Side-chain replacements in a minibinder for a Corynebacterium N-acetyltransferase

The target is an N-acetyltransferase from Corynebacterium.

Target sequence: MTLVDKKNNDVSVSRNEAESRYEITYADAAKPAGFAEYLINDNDRIFYHTEIDDQFGGRGLASILVGEALKDTFPSGQVVVGLCPFVKGHVEKKGYDGAYRDGTKDDMAFIREMKR

Starting binder: NARSPAQEALLRRIEMQFELFGDLNGPRLSARELRRAFRNLMEEFADDPEAQRFIRRQYRQHLRLVRAR

The two are predicted to dock like this:
């Protein structure tokens, strides 16, 4: 399904399992415009960092990226853990039909351990 | 005016995001990277003035730490 930014340019969202992140990419672009990073701990998918390249600001990309990441996660049955505020904000404003919980200091400790 | 529990939880995630970002990047965290994180958050919460004030405060605090190194 074709997604568009606020300027009506085509984008797509894909899961890069090797890098453990969702990526949002403009049509024909060589690299992503942004990404949402996650790690899996048991049945928890912990979203801990979302980033959009400065040159693509003001286009609504973070909202599209997070929305699609959560849609992709839903069939897995994993719990979405909102450690990053982009996911937390999305769930508060737009809702989510799957399992969700706020990220905690324990989730931060897990991320620190895995990324050391 | 009293802050709702939902708003408190959001502001806490913002605080945690800056803390974690600093931890994962360590001494190599640049002012440019911090500014990008700041700009991304300000855009996401453009319609939430309290969150924007809090993001600015967090950014200034962490920027001072980056510049003091």
């Amino acid at each position: 399904m074709t997604l568009v930014d606020k300027k009506n340019n085509d984008v797509s969202v894909s899961r890069n399992e090797a890098e453990s992140r969702y990526e949002i990419t403009y049509a024909d672009a060589a690299k992503p415009a942004g990404f949402a990073e996650y790690l899996i701990n048991d049945n928890d998918r912990i979203f801990y960092h979302t980033e959009i390249d400065d040159q693509f600001g003001g286009r609504g990309l973070a909202s599209i990226l997070v929305g699609e990441a959560l849609k992709d996660t839903f069939p897995s049955g994993q719990v979405v853990v909102g450690l990053c505020p982009f996911v937390k904000g999305h769930v508060e404003k737009k809702g989510y039909d799957g399992a969700y919980r706020d990220g905690t200091k324990d989730d931060m400790a897990f991320i620190r351990e895995m990324k050391r | 005016n009293a802050r709702s529990p939902a708003q408190e939880a959001l502001l806490r995630r913002i605080e945690m995001q800056f803390e974690l970002f600093g931890d994962l990047n360590g001494p190599r965290l640049s002012a440019r990277e911090l500014r990008r994180a700041f700009r991304n958050l300000m855009e996401e919460f453009a319609d939430d003035p309290e969150a924007q004030r809090f993001i600015r405060r967090q950014y200034r605090q962490h920027l001072r730490l980056v510049r003091a190194r």

All structures and binding changes here are a model's predictions for each variant, not measurements.

Trial 1 applies R3Y/R13I to the starting binder, the first baseline. Binder Arg3, in a loop, has no steady target contact; Arg13, on helix 1, lies against target Leu83, Pro85 and Lys88, forms a salt bridge with Asp102 and hydrogen-bonds to the Gly103 backbone. Carrying R3Y/R13I, the binder is predicted to bind far worse than the baseline. It docks differently, and neither new residue holds a contact. The cause cannot be assigned to either replacement alone.

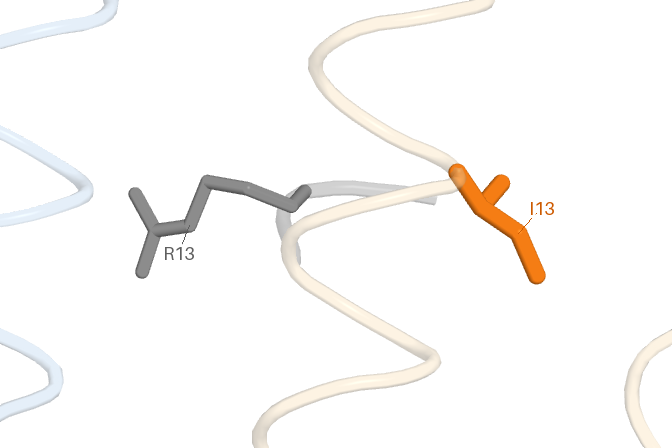
R13I, with the old binder overlaid on the new pose, the old side chain gray and the new orange; target residues, blue in close-ups, are too distant to draw. Only one of the repeated predictions is pictured each time, with dashes for its possible hydrogen bonds; the text goes by what most predictions agree on, which may be fewer bonds.

Trial 2 is R13E/I14V/L24Y/N40G. Binder Arg13 pairs with target Asp102, Ile14 touches target Pro85, and Leu24 meets target Tyr48, Ile111 and Lys115. Asn40, on helix 2, touches target Phe86 and hydrogen-bonds to the Ile52 backbone. The short version: likely far worse binding. No reliable pose emerges. Glu13 may repel target Asp102, and glycine has no amide to offer, but the effects are not separable.

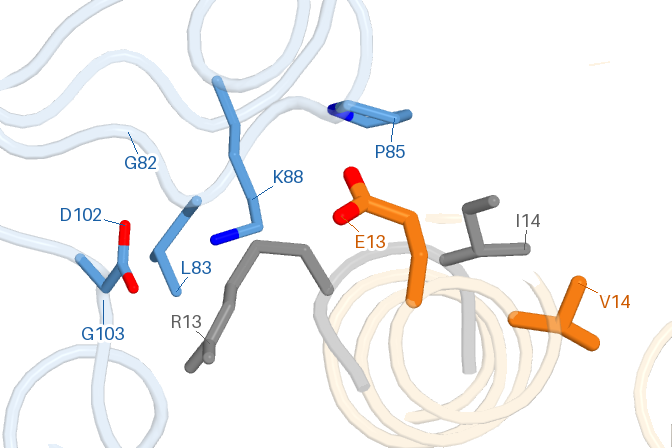
R13E and I14V beside target Leu83, Pro85, Lys88 and Asp102.

Trial 3 makes A9K/L24S on helix 1. Binder Ala9 grazes target Lys88 and Asp102, while Leu24 covers target Tyr48, Ile111 and Lys115. Predicted affinity after A9K/L24S stands far below that of the baseline. The binder's placement is uncertain. Serine may be too small and polar for that largely hydrophobic patch, or the added lysine may sit poorly near target Lys88.

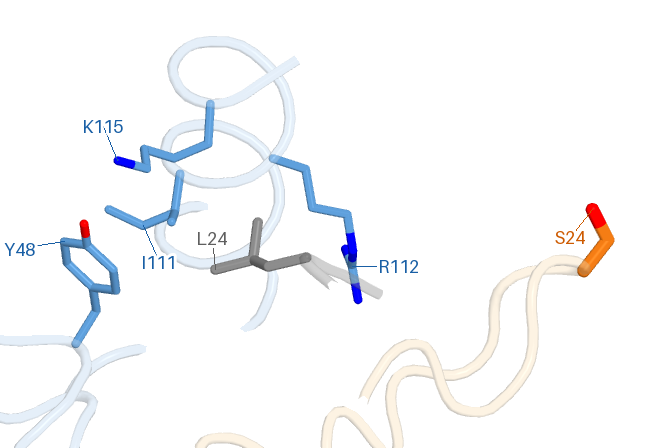
L24S, overlaid on the earlier pose, with target Tyr48, Ile111, Arg112 and Lys115.

Trial 4 is M16N/Q17N/L41Y/F45I. Binder Met16 touches target Thr104 and Met108; Gln17 hydrogen-bonds to the target's Tyr48 backbone and meets Cys84 and Pro85. On helix 2, Leu41 rests on target Pro85 and Phe86, and Phe45 on target Pro85 and Gly89. The prediction is that these replacements may render the binder far less potent than the baseline. No dependable contacts can be read. Disturbed nonpolar packing on both helices is a plausible cause.

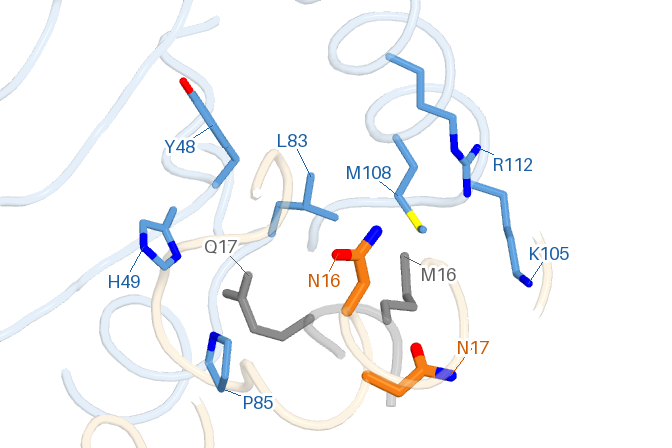
Q17N and M16N, overlaid on the earlier pose, near target Tyr48, Pro85 and Met108.

Trial 5 makes G22A/D23E on helix 1. Binder Gly22 has no steady target contact, and Asp23 lies against target Arg112 in a salt bridge. With G22A/D23E, the binder is predicted to bind better, and it becomes the baseline. Glu23 keeps the bridge, while binder Glu19 loses its own to the same arginine. The contacts do not explain the gain; alanine and glutamate both favor helices more than the residues they replace, which may help.

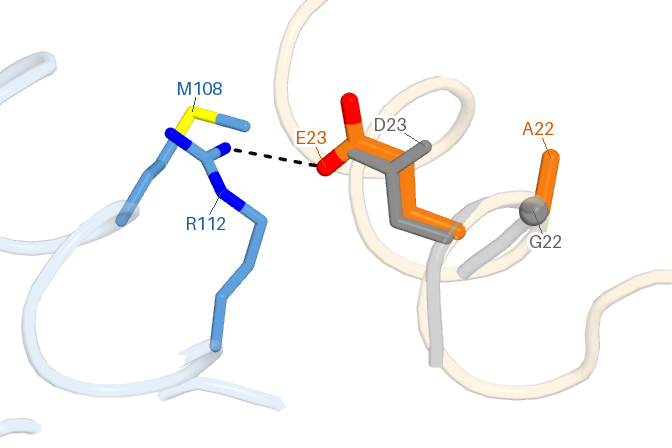
D23E and G22A with target Met108 and Arg112.

Trial 6 is A6N/Q17M/N40W/E44M. Binder Ala6 skims target Lys88 and Glu92, Gln17 hydrogen-bonds to target Tyr48 and His49, Asn40 bonds to target Ile52, and Glu44 touches target Phe86. In short, predicted binding is far worse. The complex has no trustworthy geometry. Tryptophan may be too bulky for the space asparagine occupies, though any of the replacements could contribute.

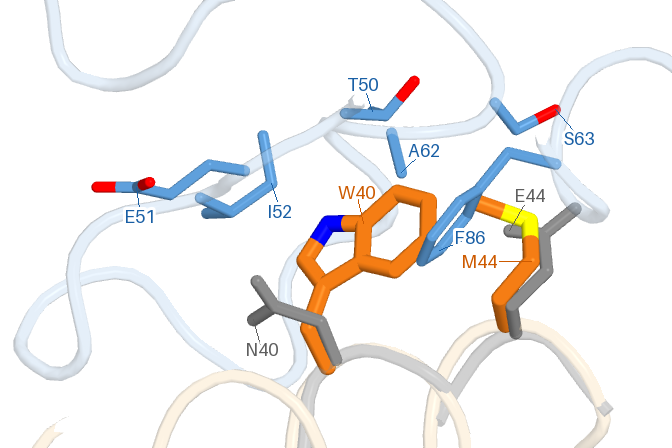
N40W and E44M, overlaid on the earlier pose, near target Ile52, Ala62, Ser63 and Phe86.

Trial 7 is I14V/L24M/R39Y/N40E. Binder Ile14 touches target Pro85, Leu24 meets target Tyr48 and Lys115, Arg39 brushes target Asp54, and Asn40 bonds to the target's Ile52 backbone. Computed affinity afterward stands far below the baseline's. Again the pose is unresolved. Glutamate cannot donate a hydrogen bond as asparagine can, which may matter, but this trial does not isolate position 40.

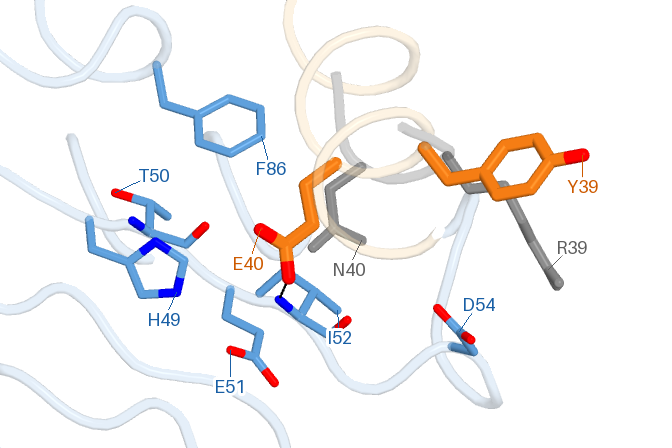
N40E and R39Y near target Glu51, Ile52, Asp54 and Phe86.

Trial 8, E23T, replaces the binder glutamate paired with target Arg112. E23T is expected to leave the binder about as potent as the baseline, which keeps Glu23. Threonine rests against the arginine without a salt bridge, suggesting that the charge is dispensable here.

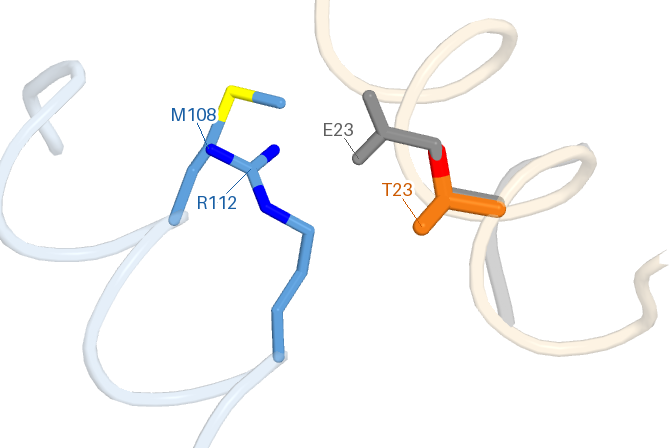
E23T with target Met108 and Arg112.

Trial 9 is R13I alone. Binder Arg13 touches target Pro85 and Lys88, pairs with Asp102 and bonds to the Gly103 backbone. Carrying R13I, the binder is modelled to bind better, and it becomes the baseline. Ile13 gives up the polar bonds and nestles against target Leu83, Cys84, Pro85, Lys88 and Asp102. Binder Met16 now reaches target Leu83, and binder Glu44 gains a backbone hydrogen bond with target Lys93. A compact, uncharged side chain may let the helix seat more closely. The contrast with trial 1 points to R3Y or to the absence of G22A/D23E there.

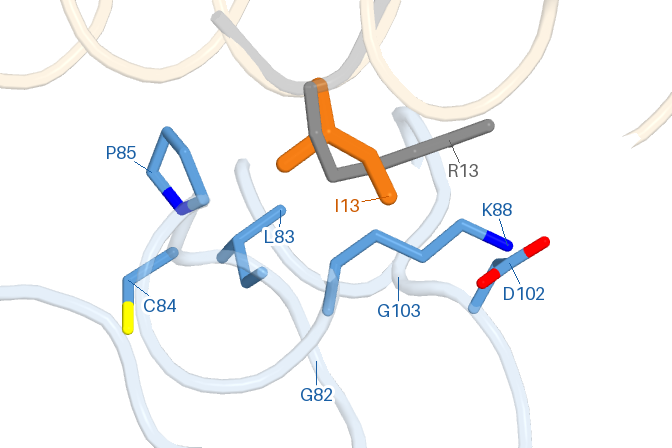
R13I among target Leu83, Cys84, Pro85, Lys88 and Asp102.

Trial 10 makes L10F on helix 1, where the leucine lies on target Pro85 and Lys88. The short version for L10F: worse predicted binding. The ring meets target Lys88, Gly89 and Glu92 but leaves Pro85. Binder Ile13 loses its contact with target Asp102, Glu23 its packing against target Arg112, and Glu44 its bond to target Lys93. The larger side chain probably nudges the binder out of its seat.

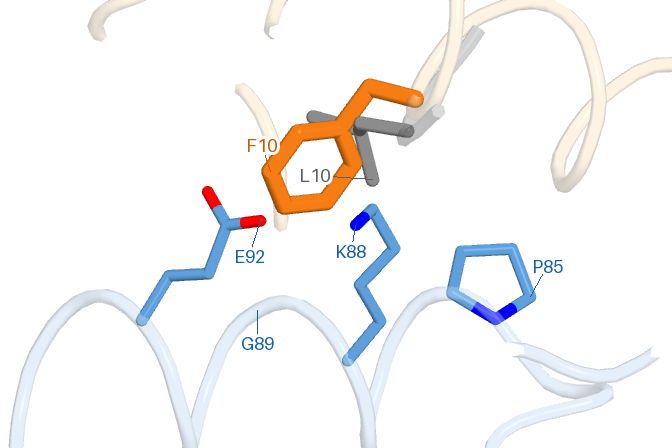
L10F with target Pro85, Lys88, Gly89 and Glu92.

Trial 11 is A37L/E50D, on binder helices 2 and 3, where neither residue steadily touches the target. Predicted affinity after A37L/E50D stands about level with the baseline's, and the pair is not kept. The new residues also lack steady contacts. Binder Ile13 trades target Asp102 for Gly103, Glu44 gains a salt bridge with target Lys93, and Phe45 leaves target Gly89, shifts that may cancel.

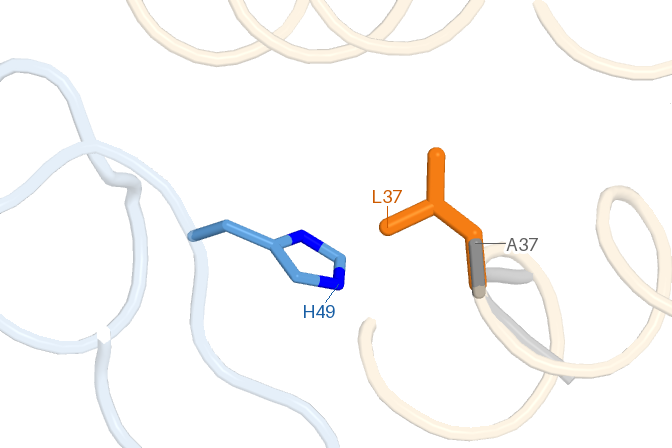
A37L with target His49.

Trial 12, R39K, changes a helix 2 arginine that only just reaches target Asp54. R39K may leave the binder equally potent, by prediction, and Arg39 stays. Lysine keeps the charge but makes no lasting contact, so that marginal touch seems to matter little.

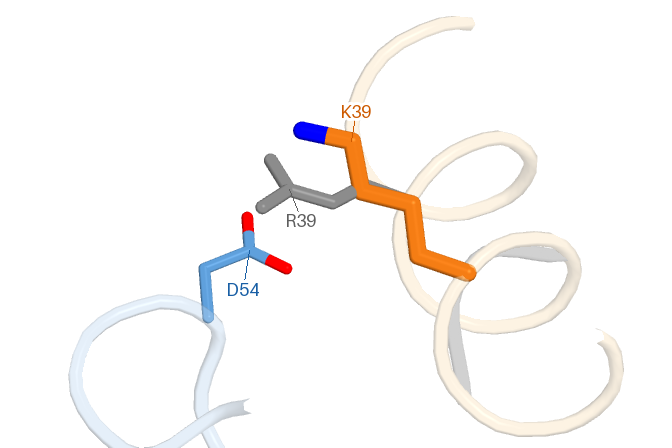
R39K with target Asp54.

Trial 13 is I13T/Q17E. Binder Ile13 covers target Leu83 through Pro85, Lys88 and Asp102; Gln17 bonds to the target's Tyr48 backbone and touches Pro85. Carrying both, the binder is predicted to bind like the baseline, which stands. Thr13 retains only target Pro85 and Lys88, while Glu17 keeps target Pro85 and hydrogen-bonds to His49 instead. Both positions may be tolerant, or the effects may offset each other.

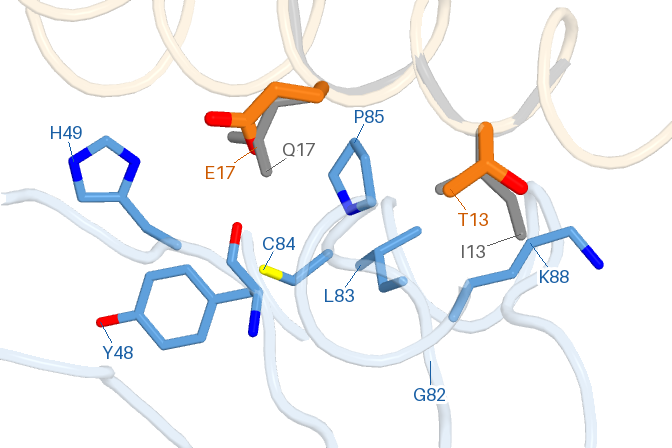
I13T and Q17E near target Tyr48, His49, Pro85 and Lys88.

Trial 14, A9Q, replaces the binder alanine at the fringe of target Lys88 and Asp102. In brief, no change in binding is expected, and Ala9 stays. Glutamine makes fuller contact with both residues, but restraining a flexible polar side chain may cost as much as it returns.

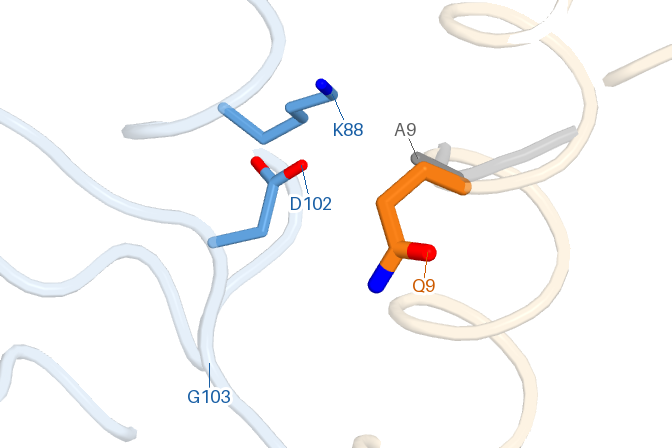
A9Q with target Lys88, Asp102 and Gly103.

Trial 15 is E44D. Binder Glu44 touches target Phe86 and has a backbone hydrogen bond with target Lys93. Modelled affinity after E44D stands level with that of the baseline, which keeps glutamate. Aspartate preserves both interactions, so the extra length appears unnecessary.

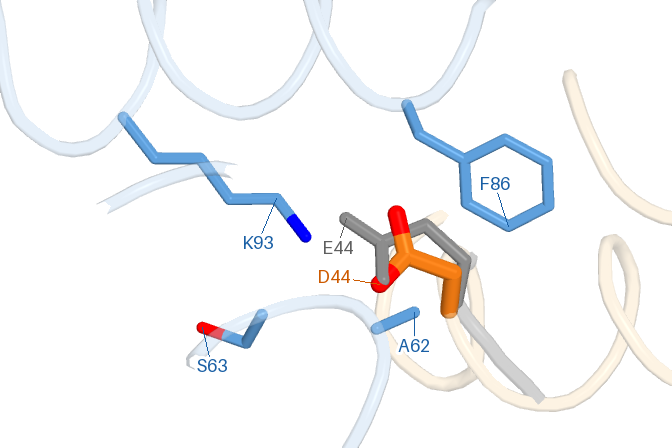
E44D with target Ala62, Ser63, Phe86 and Lys93.

Trial 16, I13L, replaces the binder isoleucine lying across target Leu83 through Pro85, Lys88 and Asp102. I13L is predicted to leave the binder about equally potent, and Ile13 stays. Leucine touches target Leu83, Lys88 and Gly103, while binder Met16 loses target Leu83. Exact shape seems to matter less here than being neutral and smaller than arginine.

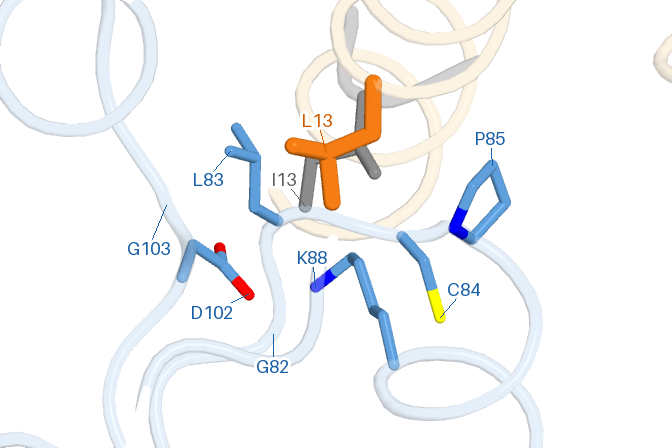
I13L among target Leu83, Pro85, Lys88, Asp102 and Gly103.

Trial 17 is A2N/Q17G/E33K/F54V. Binder Gln17 bonds to the target's Tyr48 backbone and touches Pro85. Binder Ala2 in the opening loop, Glu33 on helix 2 and Phe54 on helix 3 have no steady target contact. Carrying these replacements, the binder is predicted to bind better, and all four enter the baseline. Gly17 merely grazes target Leu83, and the other three remain off the interface, so no new contact explains the gain. Removing a polar side chain might ease crowding or the cost of shedding water, but the other replacements could equally be responsible.

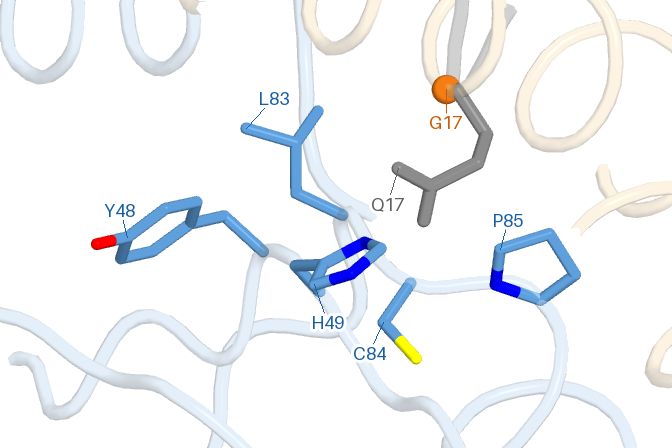
Q17G with target Tyr48, His49, Leu83, Cys84 and Pro85.

The best design overall is that of trial 17, carrying A2N/R13I/Q17G/G22A/D23E/E33K/F54V. It is predicted to bind far better than the start, with a confidently modelled interface.

Final binder: NNRSPAQEALLRIIEMGFELFAELNGPRLSARKLRRAFRNLMEEFADDPEAQRVIRRQYRQHLRLVRAR

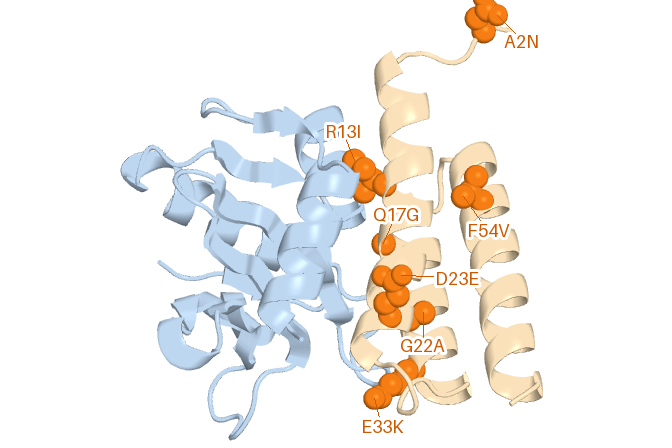
The whole final complex, with the target pale blue, the binder pale orange and side chains that differ from the start as orange spheres.

The predictions favor a binder that lays a largely nonpolar face of two helices around target Pro85. Binder Leu10, Ile13, Ile14, Leu41 and Phe45 surround that proline. Binder Met16, Leu20, Phe21 and Leu24 extend the face over target Met108, Ile111, Tyr48 and His49. Helix 2 adds polar links: Arg36 to target Glu51, Asn40 to the target's Ile52 backbone, and Glu43 to the target's Gly58 backbone. Most of these roles rest on modelled contacts, not on single replacements.

The clearest preference is at binder position 13, where isoleucine outperforms arginine despite losing a salt bridge, and leucine serves about as well. Position 10 prefers leucine to the bulkier phenylalanine. Ala22 and Glu23 are favored as a pair, although position 23 needs no charge. Position 17 can do without a side chain, at least alongside the other replacements of trial 17. Glutamine at 9, lysine at 39 and aspartate at 44 make little difference.

The predictions disfavor replacing several interface residues at once when binder Leu24, Asn40 or the group of Met16, Leu41 and Phe45 is among them. Every such variant loses a reliable pose, so these residues are best kept, although none is tested alone.